Client: What surface does this minibinder cover on its target, a sugar ABC transporter ATP-binding protein from Pseudomonadota?

The target sequence is: MINQHPGGERPAAGLVMEQIGKRFASVTALNAVTLRLNPGEIHGLIGENGAGKSTLIKILAGVYQADSGSATLDGHPLPLGNPAAIEAAGIRVIHQELNLIPHFTVAESVFLGQEYRTRWGALDRRRMKAATAQFFQQNWQLAIDPERLVRDLSLAERKLVQIARALIDGAARLVVFDEPTAPWRRRRPVWSPPLSCACATRALPFCIFPTTSMR

The starting binder is: MTLEEFIKLLRKLAKKSPELMMITLIAFAKKYGIEIRLKKTKDGKRYVEINQLEPDEDGIMRTYDIFLN

Here is the predicted structure of the unmutated complex.
């Protein structure tokens, strides 16, 4: 074991959202919401107010700034209100809606906003197509044609493209599933380390925190 | 792809990347009509229990265990 940590204690790991508040005009969407996710944990977001859960996910995705409170990932402040910076920090959201562009190819969809470039600055399409095909083959044993158009894909294949886009760069640290219905037991999942949410529901988004170290 | 083929894929994926396996599993849980439970053995090994919510054509509701190593 070669890892070292200050003071013999672990670094602050995982997601910490403390006392998050958010208002829209006179409506309070979040009132002092606290959420902690440790590495390797899977949590459902629980609450009777669906608008509050959507707002929390949008704050975590960087779409909204919080009005109050703080958020950190692995001890580093999260740049709320800046979706590109949140994505660069390793937070990836998998939405229920696919939001894929039908006339884009598989490779274009996977690498949208994260395209490879040659040392001369042109798009490195060959590298992106190869990386896309390799990701699908190695992980799902699927020989996808990276030049196929999204509109020609099955719904399952489109979902895999969405996942691949979130994960292709290897930098994901927190994956958020924004799905309104999931086939859960009426109780929270058995694997449920300390929860920061007090309520149980039957249709919850999932948060998966990869165990990959920051190192 | 049948559920059986999907489970076989997930077992292979769990050996390479337990995180990607879980992401794939969760993303397709609705499609396959399954419930997911996170469990540990008494010696602390983590695994996922996958339960069908509806019977197959043969009338059987199956359960699958995938270890997260």
């Amino acid at each position: 074991m070669i890892n070292q940590h200050p003071g013999g204690e672990r670094p602050a790991a995982g997601l910490v959202m403390e006392q998050i508040g958010k208002r829209f005009a006179s409506v309070t969407a979040l009132n002092a919401v606290t959420l902690r996710l440790n590495p390797g944990e899977i949590h459902g977001l629980i609450g009777e107010n669906g608008a509050g859960k959507s707002t929390l996910i949008k704050i975590l995705a960087g779409v909204y700034q919080a009005d109050s409170g703080s958020a950190t990932l692995d001890g580093h402040p999260l740049p709320l209100g800046n979706p590109a910076a949140i994505e660069a920090a390793g937070i990836r959201v998998i939405h229920q809606e696919l939001n894929l562009i039908p006339h884009f190819t598989v490779a274009e969809s996977v690498f949208l906003g994260q395209e490879y470039r040659t040392r001369w600055g042109a798009l490195d399409r060959r590298r992106m197509k190869a990386a896309t095909a390799q990701f699908f083959q190695q992980n799902w044993q699927l020989a996808i044609d990276p030049e196929r158009l999204v509109r020609d894909l099955s719904l399952a294949e489109r979902k895999l493209v969405q996942i691949a886009r979130a994960l292709i760069d290897g930098a994901a640290r927190l994956v958020v599933f924004d799905e309104p219905t999931a086939p859960w037991r009426r109780r929270r999942p058995v694997w449920s380390p300390p929860l920061s949410c007090a309520c149980a529901t039957r249709a919850l988004p999932f948060c998966i925190f990869p165990t990959t170290s920051m190192r | 792809m049948t559920l059986e083929e999907f489970i076989k894929l997930l077992r292979k994926l769990a050996k390479k990347s337990p995180e990607l396996m879980m992401i794939t599993l969760i993303a397709f849980a609705k499609k396959y009509g399954i419930e997911i439970r996170l469990k540990k053995t008494k010696d602390g090994k983590r695994y996922v229990e996958i339960n069908q919510l509806e019977p197959d054509e043969d009338g059987i509701m199956r359960t699958y265990d995938i270890f997260l190593n």

Consultant: A largely hydrophobic one. The binder's second helix lies across target I163, V175, F177 and F206, both its helices meet target W140, and its first strand reaches target W184 and W191. All structures and binding outcomes here are computed predictions, not measurements.

Client: What does the swap I26F do? Binder I26, in the second helix, rests against target F177, F206 and I208.

Consultant: Predicted binding is unchanged, so the start remains the current lead. The ring keeps F177 and trades the others for target I42 and P183, apparently an even exchange.

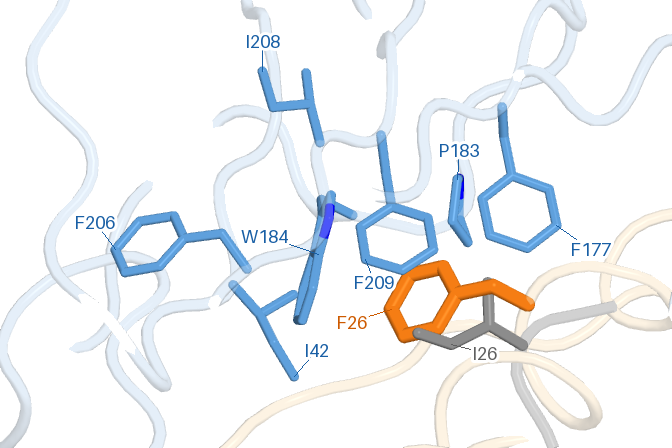
I26F near target I42, F177 and P183, with the old side chain gray, the new one orange and target residues blue. In every panel, a dashed line is a polar contact in that particular model; the description keeps to bonds found in a majority of the models.

Client: And I36Y, where the strand's isoleucine touches target W184?

Consultant: It is predicted to bind about as well and is not kept. The binder repositions, and tyrosine meets target F209, perhaps just replacing one aromatic partner with another.

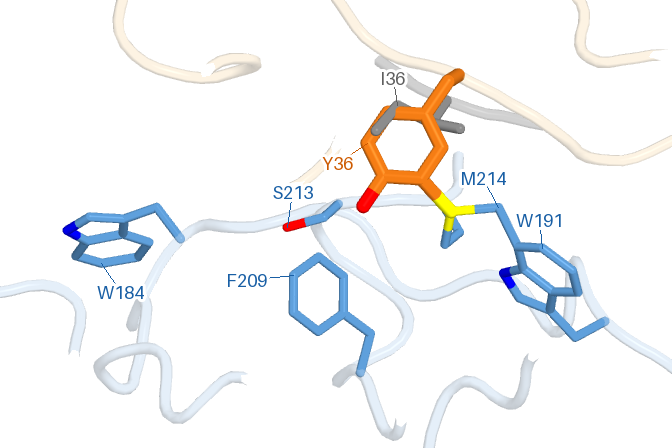
I36Y beside target W184 and F209.

Client: Binder K31, in the second helix, has no consistent partner. What about K31V?

Consultant: Predicted binding is much stronger, making this the current lead. Valine contacts target L155, and binder A27 gains a backbone hydrogen bond to target K159. A compact hydrophobic group probably suits this spot better than a positive charge near K159.

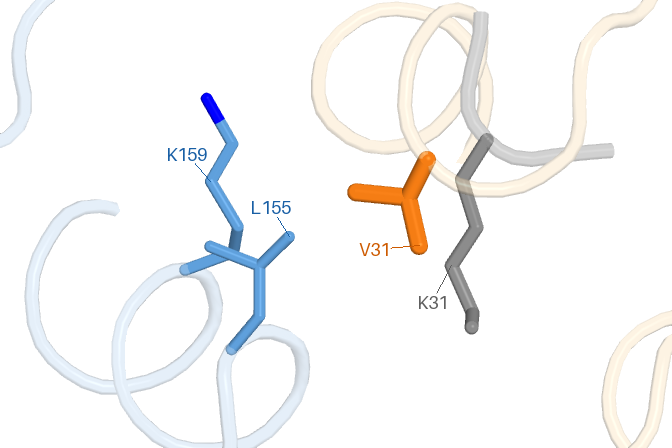
K31V with target L155 and K159.

Client: Its neighbour K30 touches target A182. How does K30D fare?

Consultant: Expected affinity stays level, so the current lead stands. Aspartate forms a salt bridge with target K159, whose benefit may be offset by the cost of shedding water.

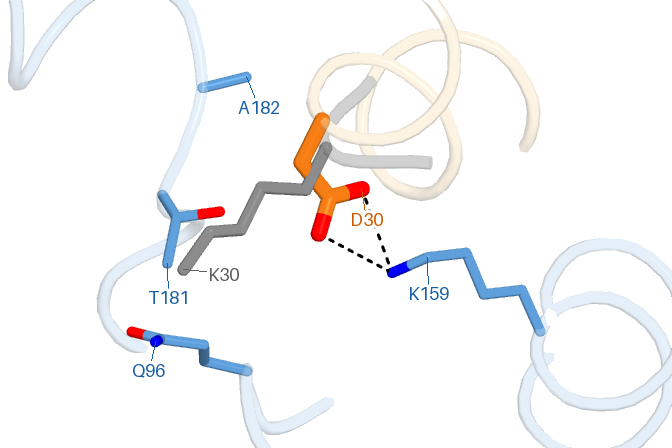
K30D with target K159 and A182.

Client: What of L9M, where the first helix leans on target W140?

Consultant: Predicted binding is unchanged, and leucine stays. Methionine also touches W140, suggesting that either hydrophobic side chain serves.

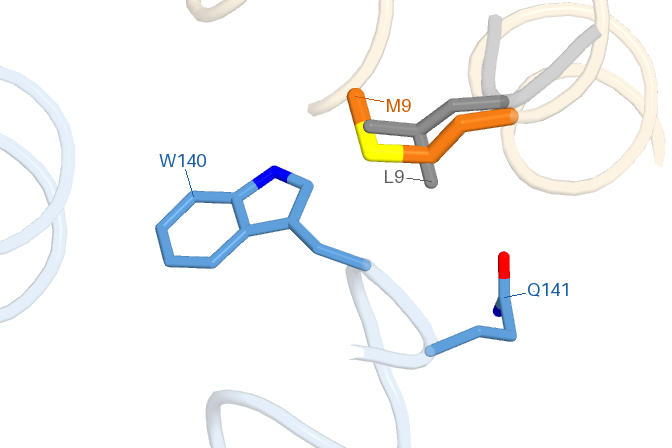
L9M beside target W140 and Q141.

Client: On the strand, binder L38 contacts target I42. What happens with L38Y?

Consultant: This is expected to be a comparable binder and is set aside. Tyrosine lies against target W191 instead, as does binder I36, so the packing seems merely redistributed.

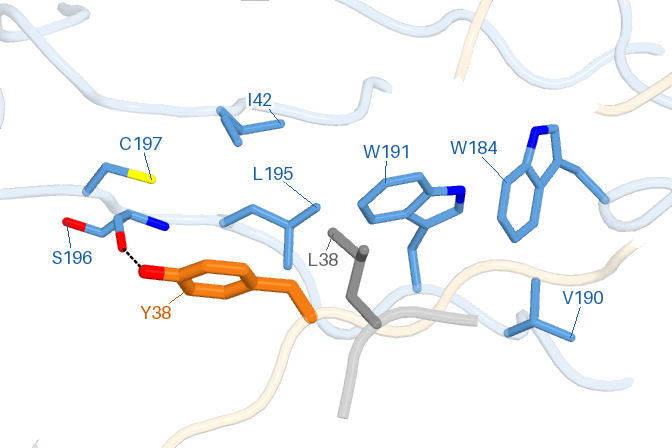
L38Y among target I42, W184 and W191.

Client: And I23F? That second-helix isoleucine sits among target L167, V175 and F177.

Consultant: It is predicted to bind far worse. The ring exchanges F177 for target F206, while binder A27 loses its hydrogen bond and its contact with target I163. The extra bulk probably displaces the helix.

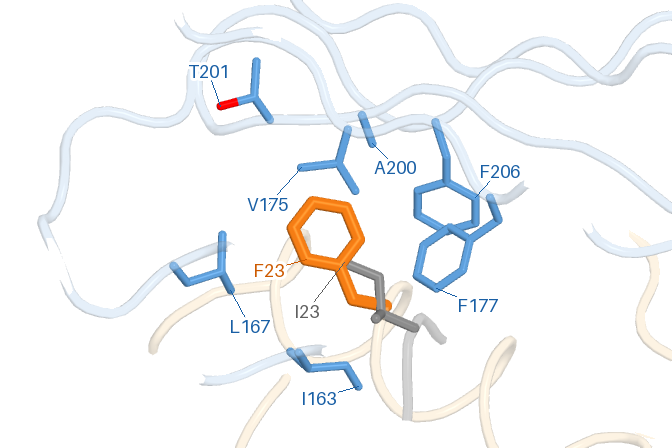
I23F among target L167, V175, F177 and F206.

Client: Binder I34, on the strand, only grazes target A182. What does I34F do?

Consultant: It leaves predicted binding much the same and is not adopted. Phenylalanine merely brushes target W184, likely too lightly to matter.

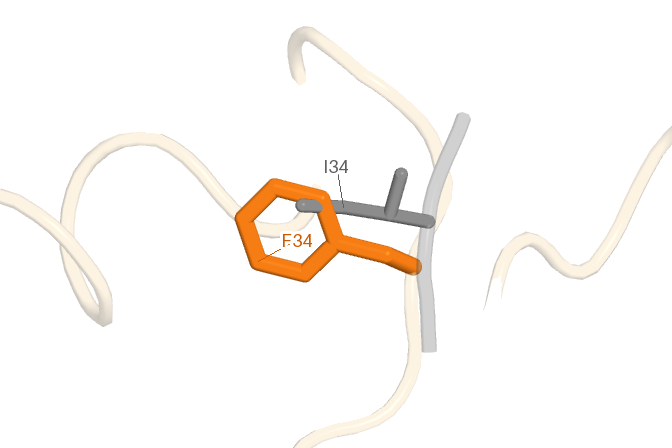
I34F, with no target residue close enough to draw.

Client: How about T24V/I36V/M61Q? In the second helix, T24 hydrogen-bonds to target W140; binder I36 touches target W184, and binder M61, in a loop, has no lasting contact.

Consultant: Predicted binding is much weaker. Binder V24 touches W140 without the hydrogen bond, V36 only skims target A198, and Q61 stays unengaged. Losing either the bond or the strand's packing could be responsible; this design cannot separate them.

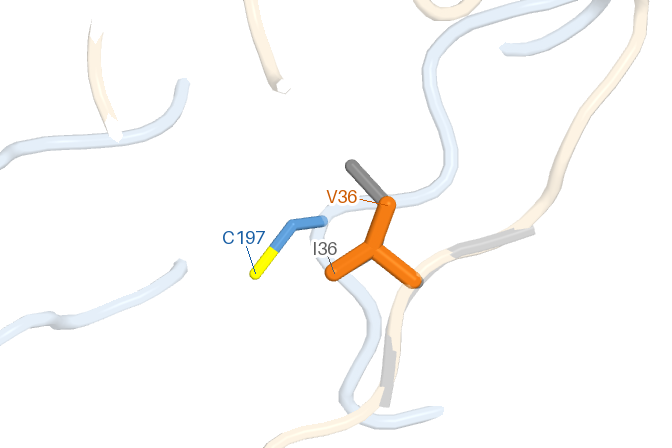
I36V near target C197, with the old binder laid onto the new pose.

Client: What about T24L alone, replacing that same partner of target W140?

Consultant: That is expected to reduce affinity. Leucine contacts target W140 and I163 but lacks threonine's hydroxyl, so the added packing apparently cannot repay the lost hydrogen bond.

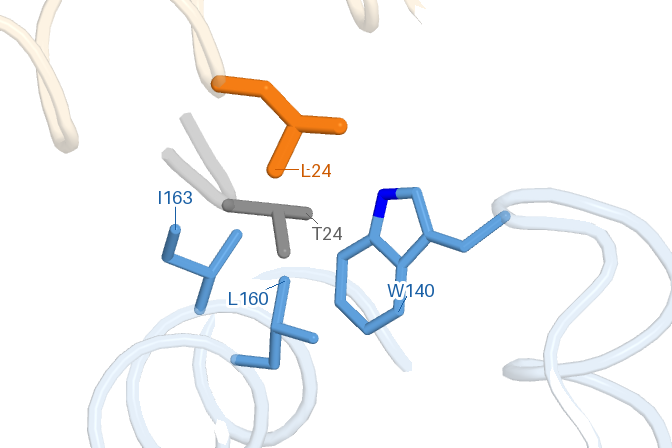
T24L with target W140, L160 and I163.

Client: Binder S17 sits in a loop without a regular target contact. What comes of S17E?

Consultant: Predicted binding holds steady, so serine stays. Glutamate pairs with the opposite charge of target R202, but binder K16 loses its hydrogen bond to the backbone of target Q138, possibly cancelling the gain.

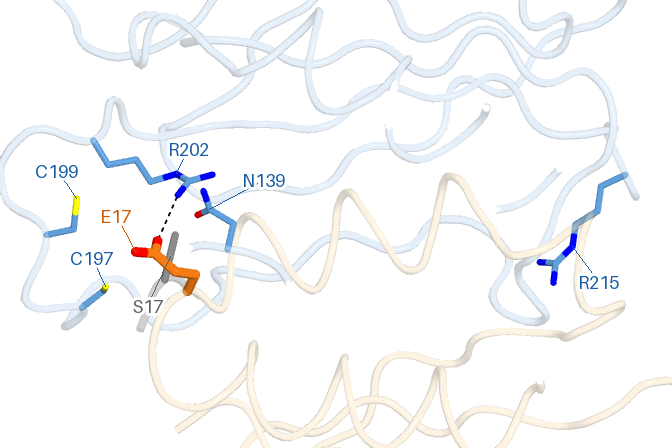
S17E near target N139 and R202.

Client: And L9M/F28A/I34L? Binder L9 touches target W140, F28 in the second helix covers target A156, K159 and L160, and I34 grazes target A182.

Consultant: Predicted binding is improved, and this becomes the current lead, retaining K31V. Binder M9 keeps W140, A28 just brushes K159, and L34 has no stable contact. Binder I23 and T24 now reach target I163, and binder M1 meets target L142. Removing the ring may let the helix settle differently, but no single swap can take the credit.

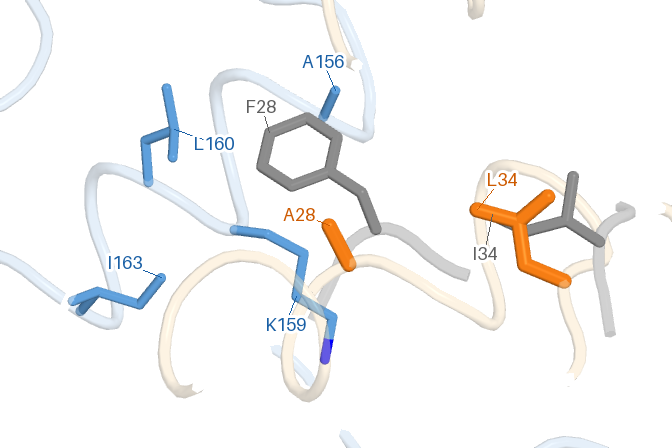
F28A and I34L, with target A156, K159, L160 and I163.

Client: What about K16R/A27L/R37V? First-helix K16 bonds to the backbone of target Q138, second-helix A27 touches target I163, and the strand's R37 now lacks a partner.

Consultant: This is expected to be a weaker binder. Arginine adds a bond to the backbone of target N139, and valine makes no consistent contact. Leucine spreads to target I94, Q96, K159, Q162 and F177, which may mean crowding, though the swaps' effects are entangled.

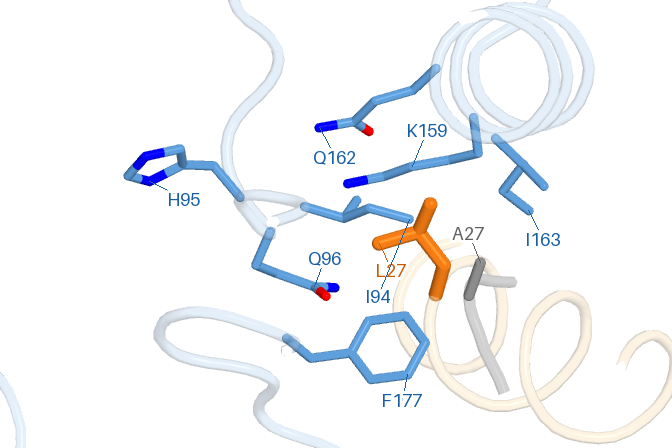
A27L among target I94, Q96, Q162 and I163.

Client: Binder E54 is a loop residue with no settled contact. Does E54K matter?

Consultant: Predicted binding is unchanged, and the swap is dropped. Lysine finds no partner either, which may explain the indifference to charge, although binder E35 gains a salt bridge with target R185.

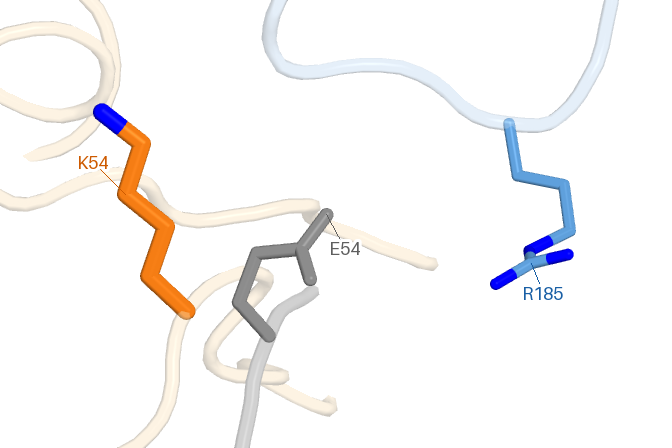
E54K with target R185.

Client: And T24I? The threonine now touches target I163 besides bonding to target W140.

Consultant: Predicted binding is sharply reduced. Isoleucine contacts target W140, L160 and I163 but cannot make the hydrogen bond. Valine and leucine lacked it too, which points to the hydroxyl as important.

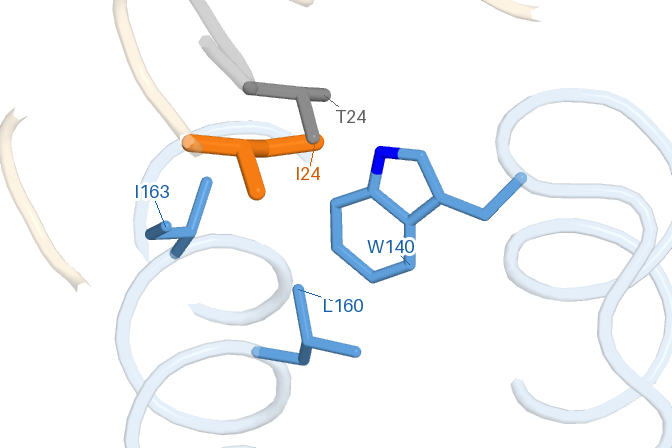
T24I with target W140, L160 and I163.

Client: What does A27L do alone, where alanine meets target I163?

Consultant: The design is predicted to bind worse. Leucine also reaches target I94, K159, Q162 and F177, yet probably wedges the helix out of its preferred seat. This swap could therefore explain the decline with K16R/A27L/R37V.

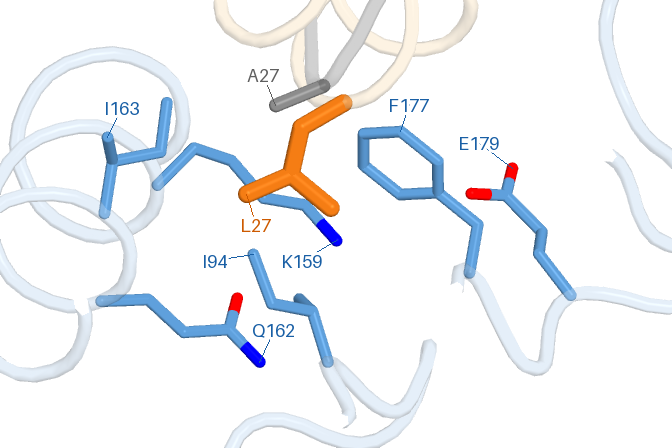
A27L among target I94, K159, I163 and F177.

Client: How does K30D fare on the current lead, where the lysine only skims target Q96?

Consultant: Here it is expected to enhance affinity, and it is kept. Aspartate lightly touches target Q96 and T181, without the earlier salt bridge, so the contacts do not explain the gain. Since K30D was neutral before, its value seems to depend on the surrounding sequence.

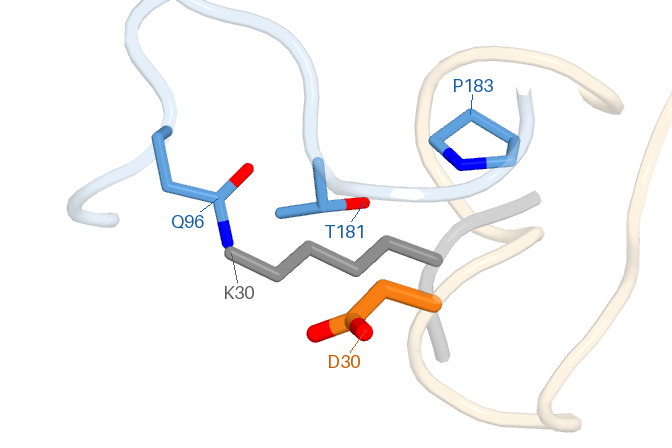
K30D near target Q96, T181 and P183.

Client: Which design ranks highest overall?

Consultant: The one carrying L9M/F28A/K30D/K31V/I34L. It has a confidently modelled interface and is predicted to bind far better than the start.

Its sequence is: MTLEEFIKMLRKLAKKSPELMMITLIAAADVYGLEIRLKKTKDGKRYVEINQLEPDEDGIMRTYDIFLN

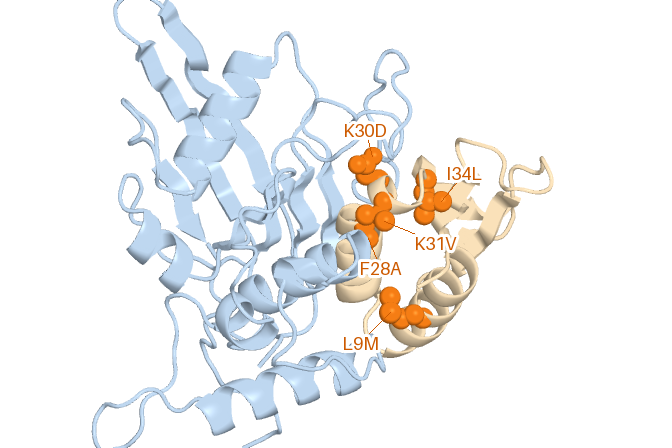
The final complex, with the target pale blue, the binder pale orange and side chains that differ from the start as orange spheres.

Client: So what does this target want from a binder?

Consultant: The predictions favor a closely fitting second helix with modest hydrophobic side chains: binder I23 and I26 against the patch around target F177 and I208, a small A27 against target I163, and V31 against target L155. Among these, they favor a threonine at binder position 24, hydrogen-bonded to target W140. Aspartate at binder position 30 helps in only one background, and alanine at 28 is supported only as part of a combination.

At the edges, binder M9 meets target W140, binder K16 bonds to target Q138, and binder I36 meets target W184. Single aromatic swaps along the strand and new salt bridges bring no predicted advantage. The things to avoid are a ring at binder position 23, a purely hydrophobic side chain at 24 and extra bulk at 27, even when the replacement touches more of the target.